Designing a minibinder for a DUF6950 protein

A lone tyrosine, flanked by serines in a loop, marks an arginine-rich site on the target, a DUF6950 domain-containing protein from Sphingomonadales. The structures here are computed rather than measured, so read every effect on binding as a prediction.

Target sequence: MKPVLEARRDAAQATLDRYRGQPFRFGRYDCCRLAAFHLRQLGYKPALARGGSYSSALGARRALARAGFASLAEALDTLGLERIPPAAAIVGDIVQADGEDAFGALAVVLGNGRIIGWAEGHDGAEVMQMIAMNTAWRVPPCPKS

Starting minibinder, 76 residues: DPYYADFEVISKSGKTFRYTAIYFDETEGSELYFEDDIDLDWEATFEIENGKIIAEIEMHNLDEKFTVTIPLSDLQ

The two are predicted to dock like this:
């Protein structure tokens, strides 16, 4: 069993390796898939699979509704993740940018004030400064097994 | 309208999964969801090519990856 901080760091690194540089594409390279991948690295089973796959913004909203959620934030809450102040976020936590909508802009914390995700005006997912985050969730390794 | 149909796929372990595939148009694309138990941890991506939906499906909890090809003419 690896230490919690090491597990968080390894999950964040795996997420960075998988997503860095990938152009945003609904259903394959988007903030929902990035967050779901990260959660799986920490042993969670995200409930979003119930909503099925999609390939457009409207399809993403339909999938979210089919999964039973009004927003990605609600989906994270339903996993039992604790909301924390964004200033308290550490490596492996999930943050959501200011100005969220139902499908929201989620990113994974890399440490040192950095996150991995997509931003307006950028071609692919990239390492950015954690600025103007509205919400954060503590993401420990999943306690079940 | 969207066009849709129900299909089955058999995993490498021999388990049958039923799914619905839907096509909207070039802008909204395609969707796919499984009708069986929601304990599946999976994702899919789509391409439209030569009148066919090509869906690459990855089932994380089964460690399986496969492709299904769905002619648009098979949808209703």
């Amino acid at each position: 069993m690896k230490p919690v901080l090491e597990a968080r760091r390894d999950a964040a690194q795996a997420t960075l390796d998988r997503y860095r540089g990938q152009p945003f594409r609904f259903g394959r390279y988007d903030c929902c898939r990035l967050a779901a991948f990260h959660l799986r690295q920490l042993g969670y089973k995200p409930a979003l699979a119930r909503g099925g796959s999609y390939s457009s913004a409207l399809g993403a909203r339909r999938a979210l509704a089919r999964a039973g959620f009004a927003s990605l934030a609600e989906a994270l809450d339903t996993l039992g993740l604790e909301r924390i102040p964004p200033a308290a976020a550490i490596v492996g936590d999930i943050v959501q940018a200011d100005g969220e909508d139902a499908f929201g802009a989620l990113a994974v914390v890399l440490g040192n004030g950095r996150i991995i995700g997509w931003a307006e005006g950028h071609d692919g997912a990239e390492v950015m400064q954690m600025i103007a985050m509205n919400t954060a969730w503590r993401v420990p390794p999943c306690p079940k097994s | 309208d969207p066009y849709y149909a129900d299909f089955e796929v058999i995993s490498k372990s021999g388990k049958t999964f039923r799914y619905t595939a839907i096509y909207f148009d070039e802008t909204e694309g395609s969707e796919l969801y499984f009708e069986d138990d929601i304990d599946l941890d999976w994702e899919a991506t789509f391409e439209i090519e030569n009148g066919k939906i090509i869906a690459e499906i990855e089932m994380h909890n089964l460690d399986e990856k496969f492709t299904v090809t769905i002619p648009l003419s098979d949808l209703q």

That tyrosine is target Y54. Binder strands 3 and 4 form backbone hydrogen bonds with its loop, while acidic binder side chains pair with nearby target arginines. Each mutant is made from, and compared with, the current lead, which begins as the starting design.

What happens with W42Y and A44T, both in strand 4?

Prediction: The mutant underperforms in silico. In the current lead, binder W42 hydrogen-bonds to the backbone of target A49 and rests against target G52 and S53, while the backbone of binder A44 bonds to that serine. The mutant cannot be placed reliably. Tyrosine may lack tryptophan's fit, or threonine may crowd the strand.

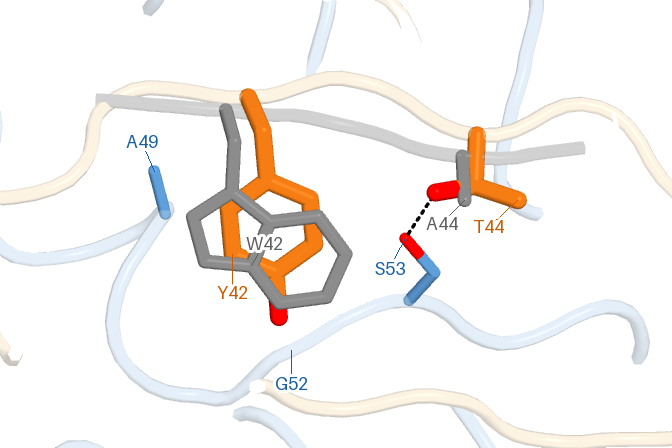
W42Y and A44T beside target A49, G52 and S53, with old side chains gray, new ones orange and target residues blue. Here and below, any dashes link polar atoms that lie close in one sampled model; the discussion ignores those that don't recur across predictions.

How does E31S, in strand 3, fare?

Prediction: Predicted binding is weaker. Binder E31 lies against target Y54 and forms salt bridges with R62 and R66 on a target helix. The mutant's position is uncertain, but a short, neutral serine cannot make those bridges, which probably accounts for the loss.

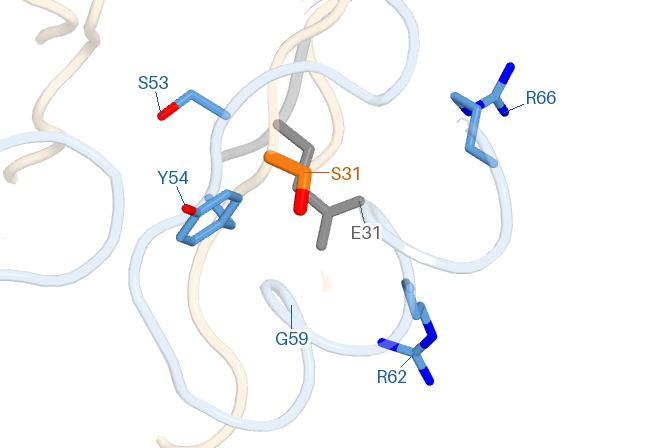
E31S with target Y54, R62 and R66.

What about E31R together with the loop edit L40M?

Prediction: The pair is predicted to be very harmful. No dependable pose emerges. Arginine at binder position 31 would face target R62 and R66 with a like charge, so repulsion is plausible. Binder L40 only grazes target A49, though its replacement may contribute.

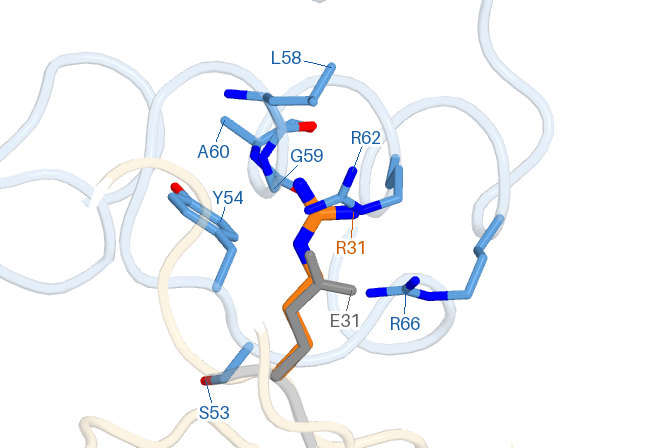
E31R laid onto the earlier design's pose, near target Y54, R62 and R66.

How do the loop edits E28T, D39V and H60K act together?

Prediction: They are predicted to impair binding greatly. Binder E28 bridges to target R62, binder D39 brushes target K45, and binder H60 hydrogen-bonds to target R40. The new contacts are unresolved, but removing two acids and adding a lysine probably suits this positive surface poorly.

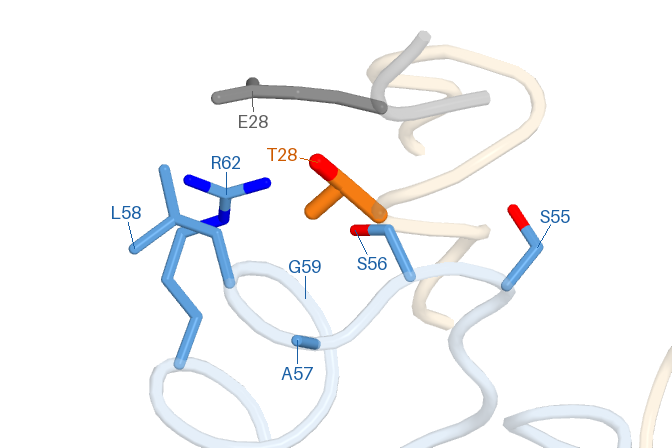
E28T laid onto the earlier design's pose, near target S55, S56, L58 and R62.

What follows from T45S and E47W in strand 4?

Prediction: This mutant underperforms in silico. Binder T45 originally leans on target R28, and binder E47 pairs with target R25. Serine offers less packing surface and tryptophan has no charge, so either could matter, and there is no trustworthy pose to consult.

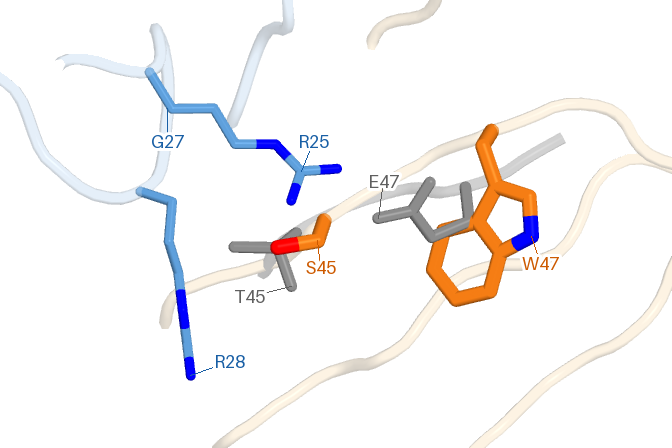
T45S and E47W with target R25, G27 and R28.

What do F24Y, in a loop, and F46L, in strand 4, do?

Prediction: Predicted binding is much stronger, and this mutant becomes the current lead. Binder Y24 sits against target R62, as phenylalanine did. Binder L46 keeps the backbone hydrogen bond to target R25 and the packing against target S53 and Y54. Elsewhere, binder E43 and A44 gain bonds to target R33, while some contacts lapse, including binder I38 with target R50. The binder may seat better overall, but neither edit can be credited alone.

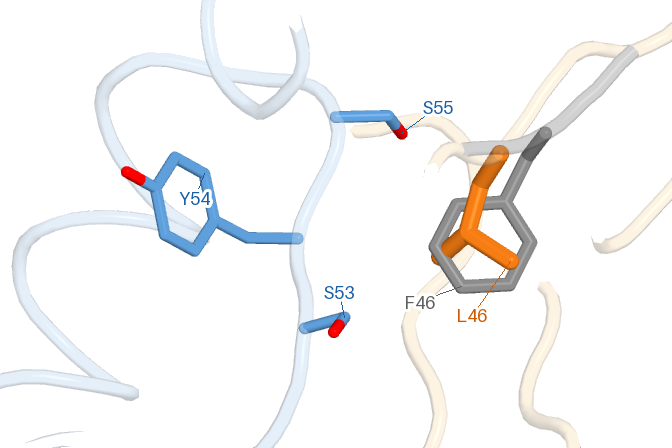
F46L with target S53, Y54 and S55.

What is the effect of E28L with A44I?

Prediction: The mutant underperforms badly in silico. Binder L28 still touches target L58 but cannot keep the salt bridge to target R62. Binder I44 now presses on target S53, while binder W42 loses its packing on target G52 and S53. Both the lost charge and crowding by isoleucine are plausible causes.

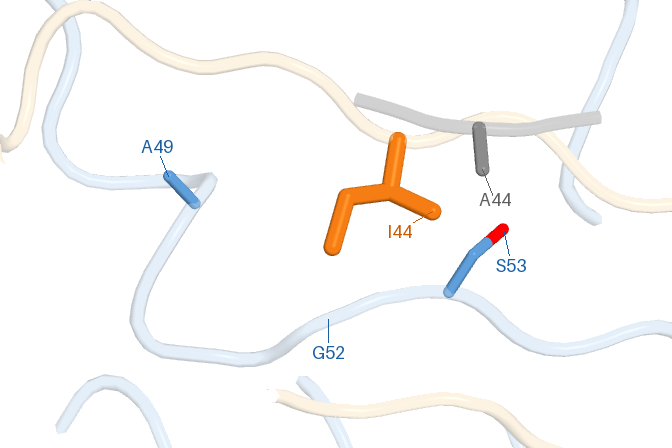
A44I with target A49, G52 and S53.

How does the combination of E28A, D41E and E47Q fare?

Prediction: It is predicted to be harmful. In the current lead, these binder positions form salt bridges with target R62, R40 and the R25 and R28 pair, respectively. The mutant adopts another pose, in which its A28 and E41 only skim the target and its Q47 has no stable partner. Losing two negative charges may loosen the original arrangement.

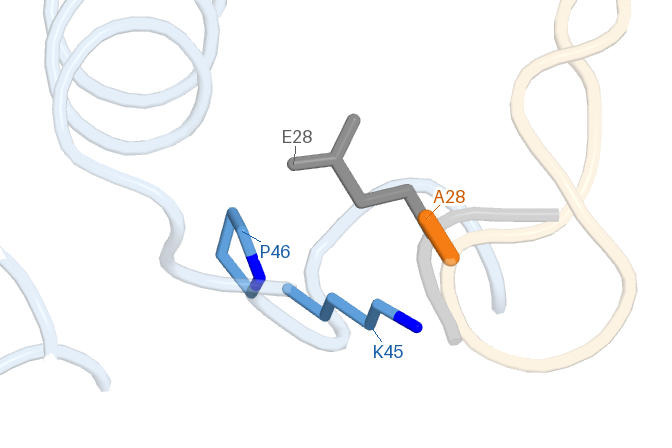
E28A near target K45 and P46, with the old binder laid onto the new pose.

What does the loop edit G29A do?

Prediction: Predicted binding is far weaker. Binder G29 makes only glancing contact with target S55, and the mutant has no reliable placement, so contacts do not explain the result. Glycine may permit a backbone shape or close approach that alanine cannot.

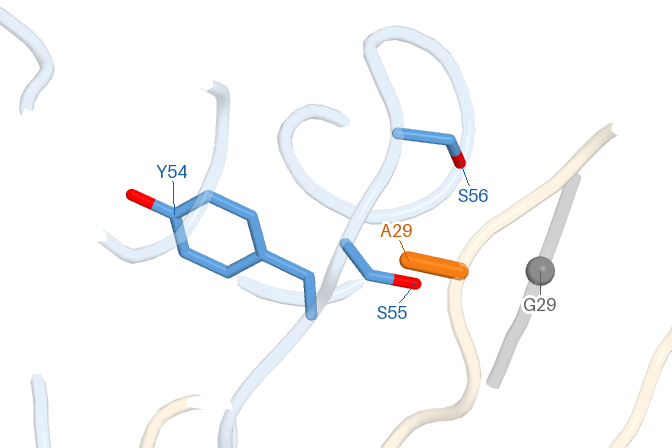
G29A laid onto the earlier design's pose, near target Y54, S55 and S56.

What happens when E31I joins the strand 4 edit E43H?

Prediction: Together they are predicted to impair binding severely. Binder I31 packs against target R62 and A63 in place of a salt bridge. Binder E43 had bridged to target R33 and R40, whereas the histidine hydrogen-bonds to target R28 in a shifted pose. These new contacts seem a poor exchange for the charge pairs.

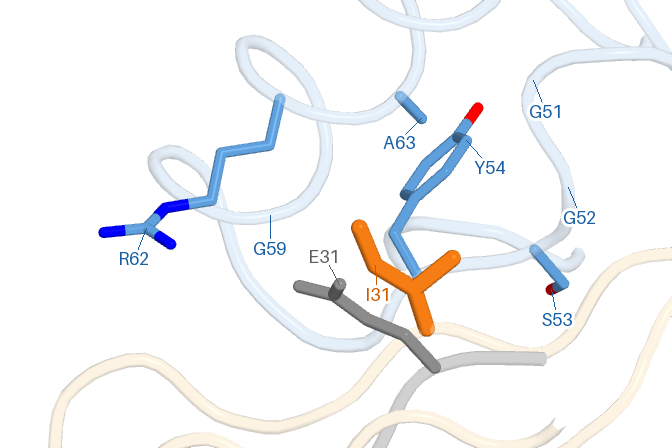
E31I with target Y54, G59, R62 and A63.

What about S30L in strand 3 with T45E in strand 4?

Prediction: The mutant underperforms by a wide margin in silico. The backbone of binder S30 had bonded to target S55, and binder T45 had rested on target R28. The binder now docks differently, its L30 brushing target A49 and its E45 meeting target R66. Extra negative charge is evidently no guarantee of a better fit.

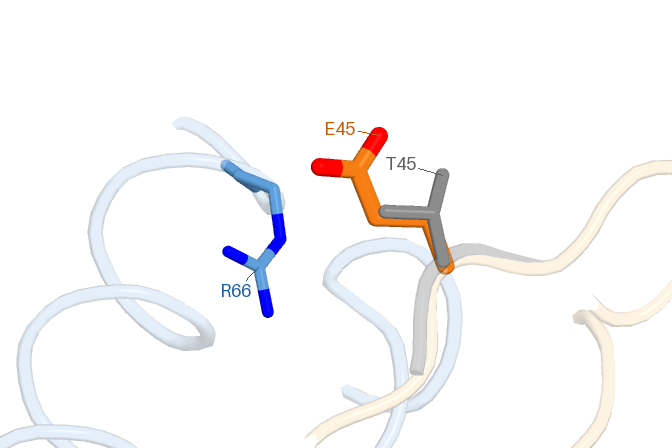
T45E near target R66, with the old binder laid onto the new pose.

How does the loop edit H60F fare?

Prediction: It outperforms the current lead in silico and is carried forward. Binder H60 both hydrogen-bonded to and packed against target R40, and phenylalanine keeps only the packing. Its ring may suit arginine's flat, charged group well enough to outweigh the lost bond.

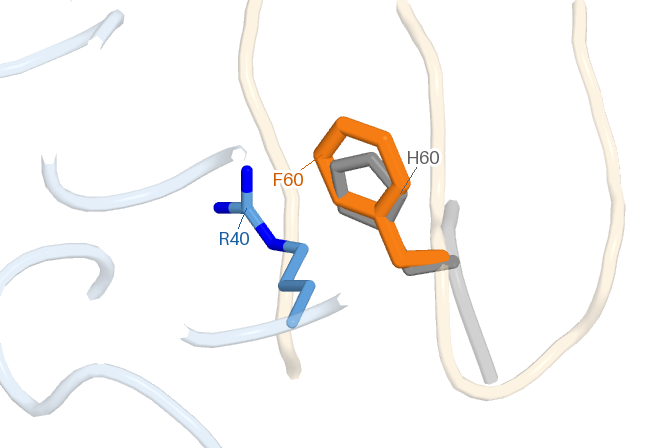
H60F with target R40.

What comes of pairing E31W with E43K?

Prediction: Predicted binding is much weaker. In the current lead, binder E31 pairs with target R62 and R66, and binder E43 with target R33 and R40. The mutant settles into no convincing pose. A bulky neutral ring and a positive lysine would forfeit those bridges, and the lysine may be repelled.

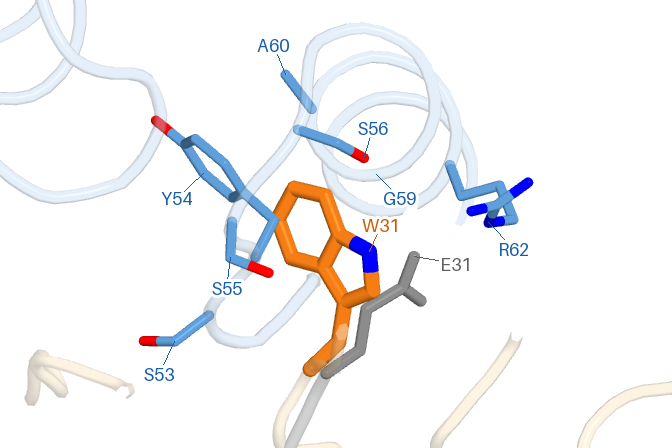
E31W laid onto the earlier design's pose, near target Y54, G59 and R62.

What do S30P and E31D do alongside the loop edit N61D?

Prediction: They are predicted to improve binding, and all three enter the current lead. Binder P30 preserves the backbone bond to target S55, as proline's carbonyl can still accept one. The shorter binder D31 keeps the bridge to target R62 but gives up target Y54 and R66. Binder D61 gains a salt bridge to target K45, where asparagine had no lasting contact. That bridge or proline's rigidity may help, but their effects are not separated.

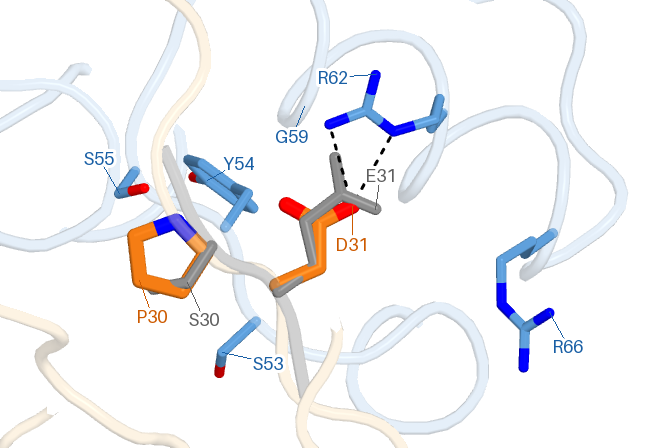
E31D and S30P with target Y54, S55, R62 and R66.

What is the effect of Y4R in strand 1?

Prediction: The edit is predicted to be harmless, with about the same result, and the current lead stays. Neither side chain has a steady contact with the target, which probably explains why a positive charge is tolerated here.

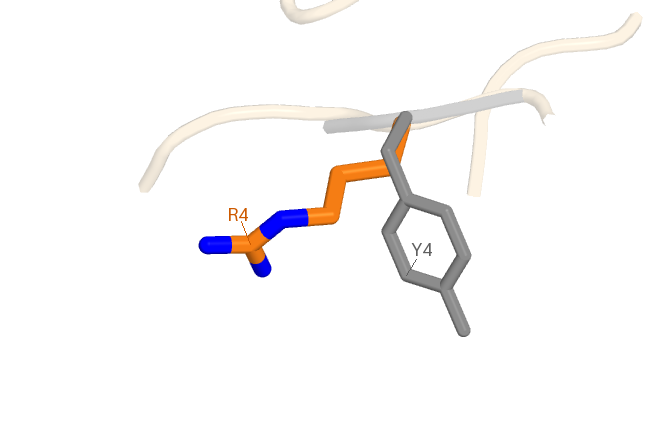
Y4R, with no target residue close enough to draw.

And L32Y in strand 3?

Prediction: It is predicted to impair binding sharply. Leucine and tyrosine make the same backbone-to-backbone hydrogen bond with target S53, so the local contact offers no explanation. Elsewhere, binder E43 loses its packing on target R40, and binder E47 its bridge to target R28. The larger ring may disturb how the binder's strands sit.

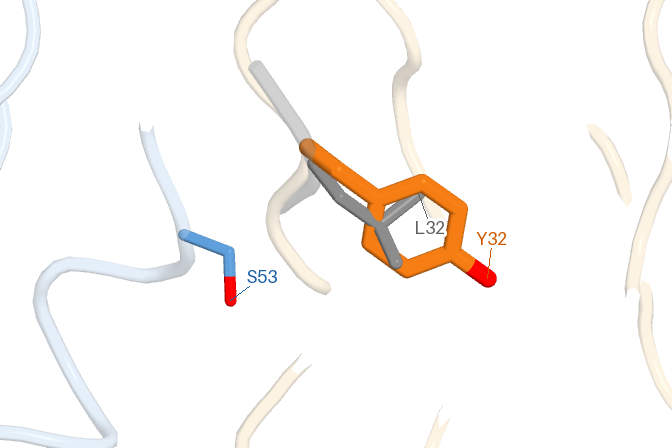
L32Y with target S53.

How do Y24D, D41E and E43W fare together?

Prediction: The mutant greatly underperforms in silico. Binder D24 forms a salt bridge with target R62, replacing tyrosine's hydrogen bond and packing, and binder E41 retains the bridge to target R40. Binder W43 lies against target R33, A36 and A49 but loses glutamate's bridges, while binder W42 loses its bond to target A49. These losses may outweigh the new charge pair.

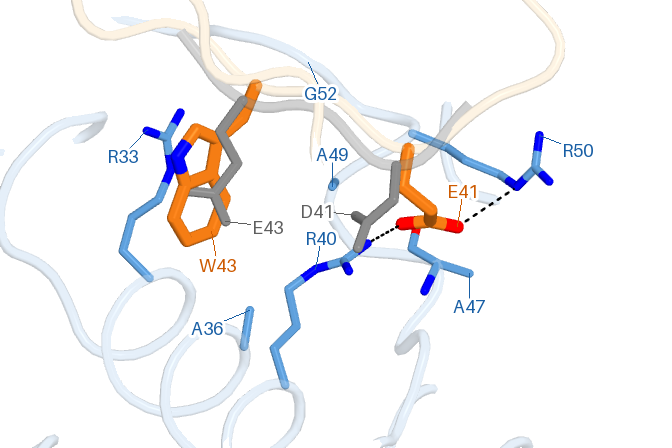
E43W and D41E with target R33, A36, R40 and A49.

What happens with E43D and L46F?

Prediction: The pair is predicted to be very harmful. Binder D43 still touches target R33 but bridges to neither that arginine nor target R40, suggesting that aspartate is too short. Binder F46 makes the same contacts as leucine, yet it reverses part of an earlier gain and may share responsibility.

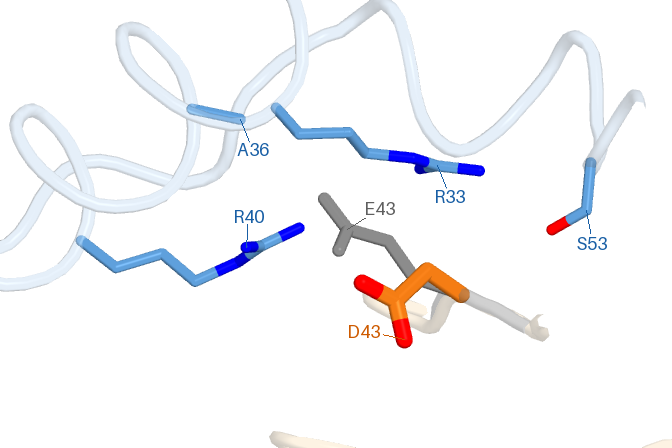
E43D with target R33, A36, R40 and S53.

The best design overall carries F24Y, S30P, E31D, F46L, H60F and N61D. Its predicted binding is much stronger than the starting design's, and its interface is modeled with confidence.

Final sequence: DPYYADFEVISKSGKTFRYTAIYYDETEGPDLYFEDDIDLDWEATLEIENGKIIAEIEMFDLDEKFTVTIPLSDLQ

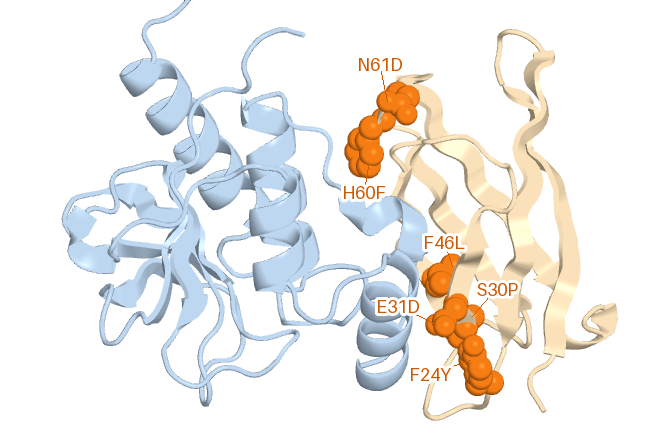
The final complex, with the target pale blue, the binder pale orange and side chains that differ from the start as orange spheres.

The predictions favor a binder that holds the target's S53 to S56 loop through backbone hydrogen bonds, here from binder positions 28, 30, 32 and 44, and surrounds it with well-placed acids. Binder E28 and D31 meet target R62, binder D41 and E43 meet target R40, binder E47 meets target R25 and R28, and binder D61 meets target K45. Either acid appears workable at binder position 31, whereas position 43, which also reaches target R33, seems to need glutamate's length.

For packing, the favored binder has Y24 against target R62, F60 against target R40, and W42 and L46 along the target loop. Of these, only F60 is supported by an isolated edit. The predictions argue against replacing the interface acids with neutral or positive residues, and against enlarging binder G29, L32 and possibly A44.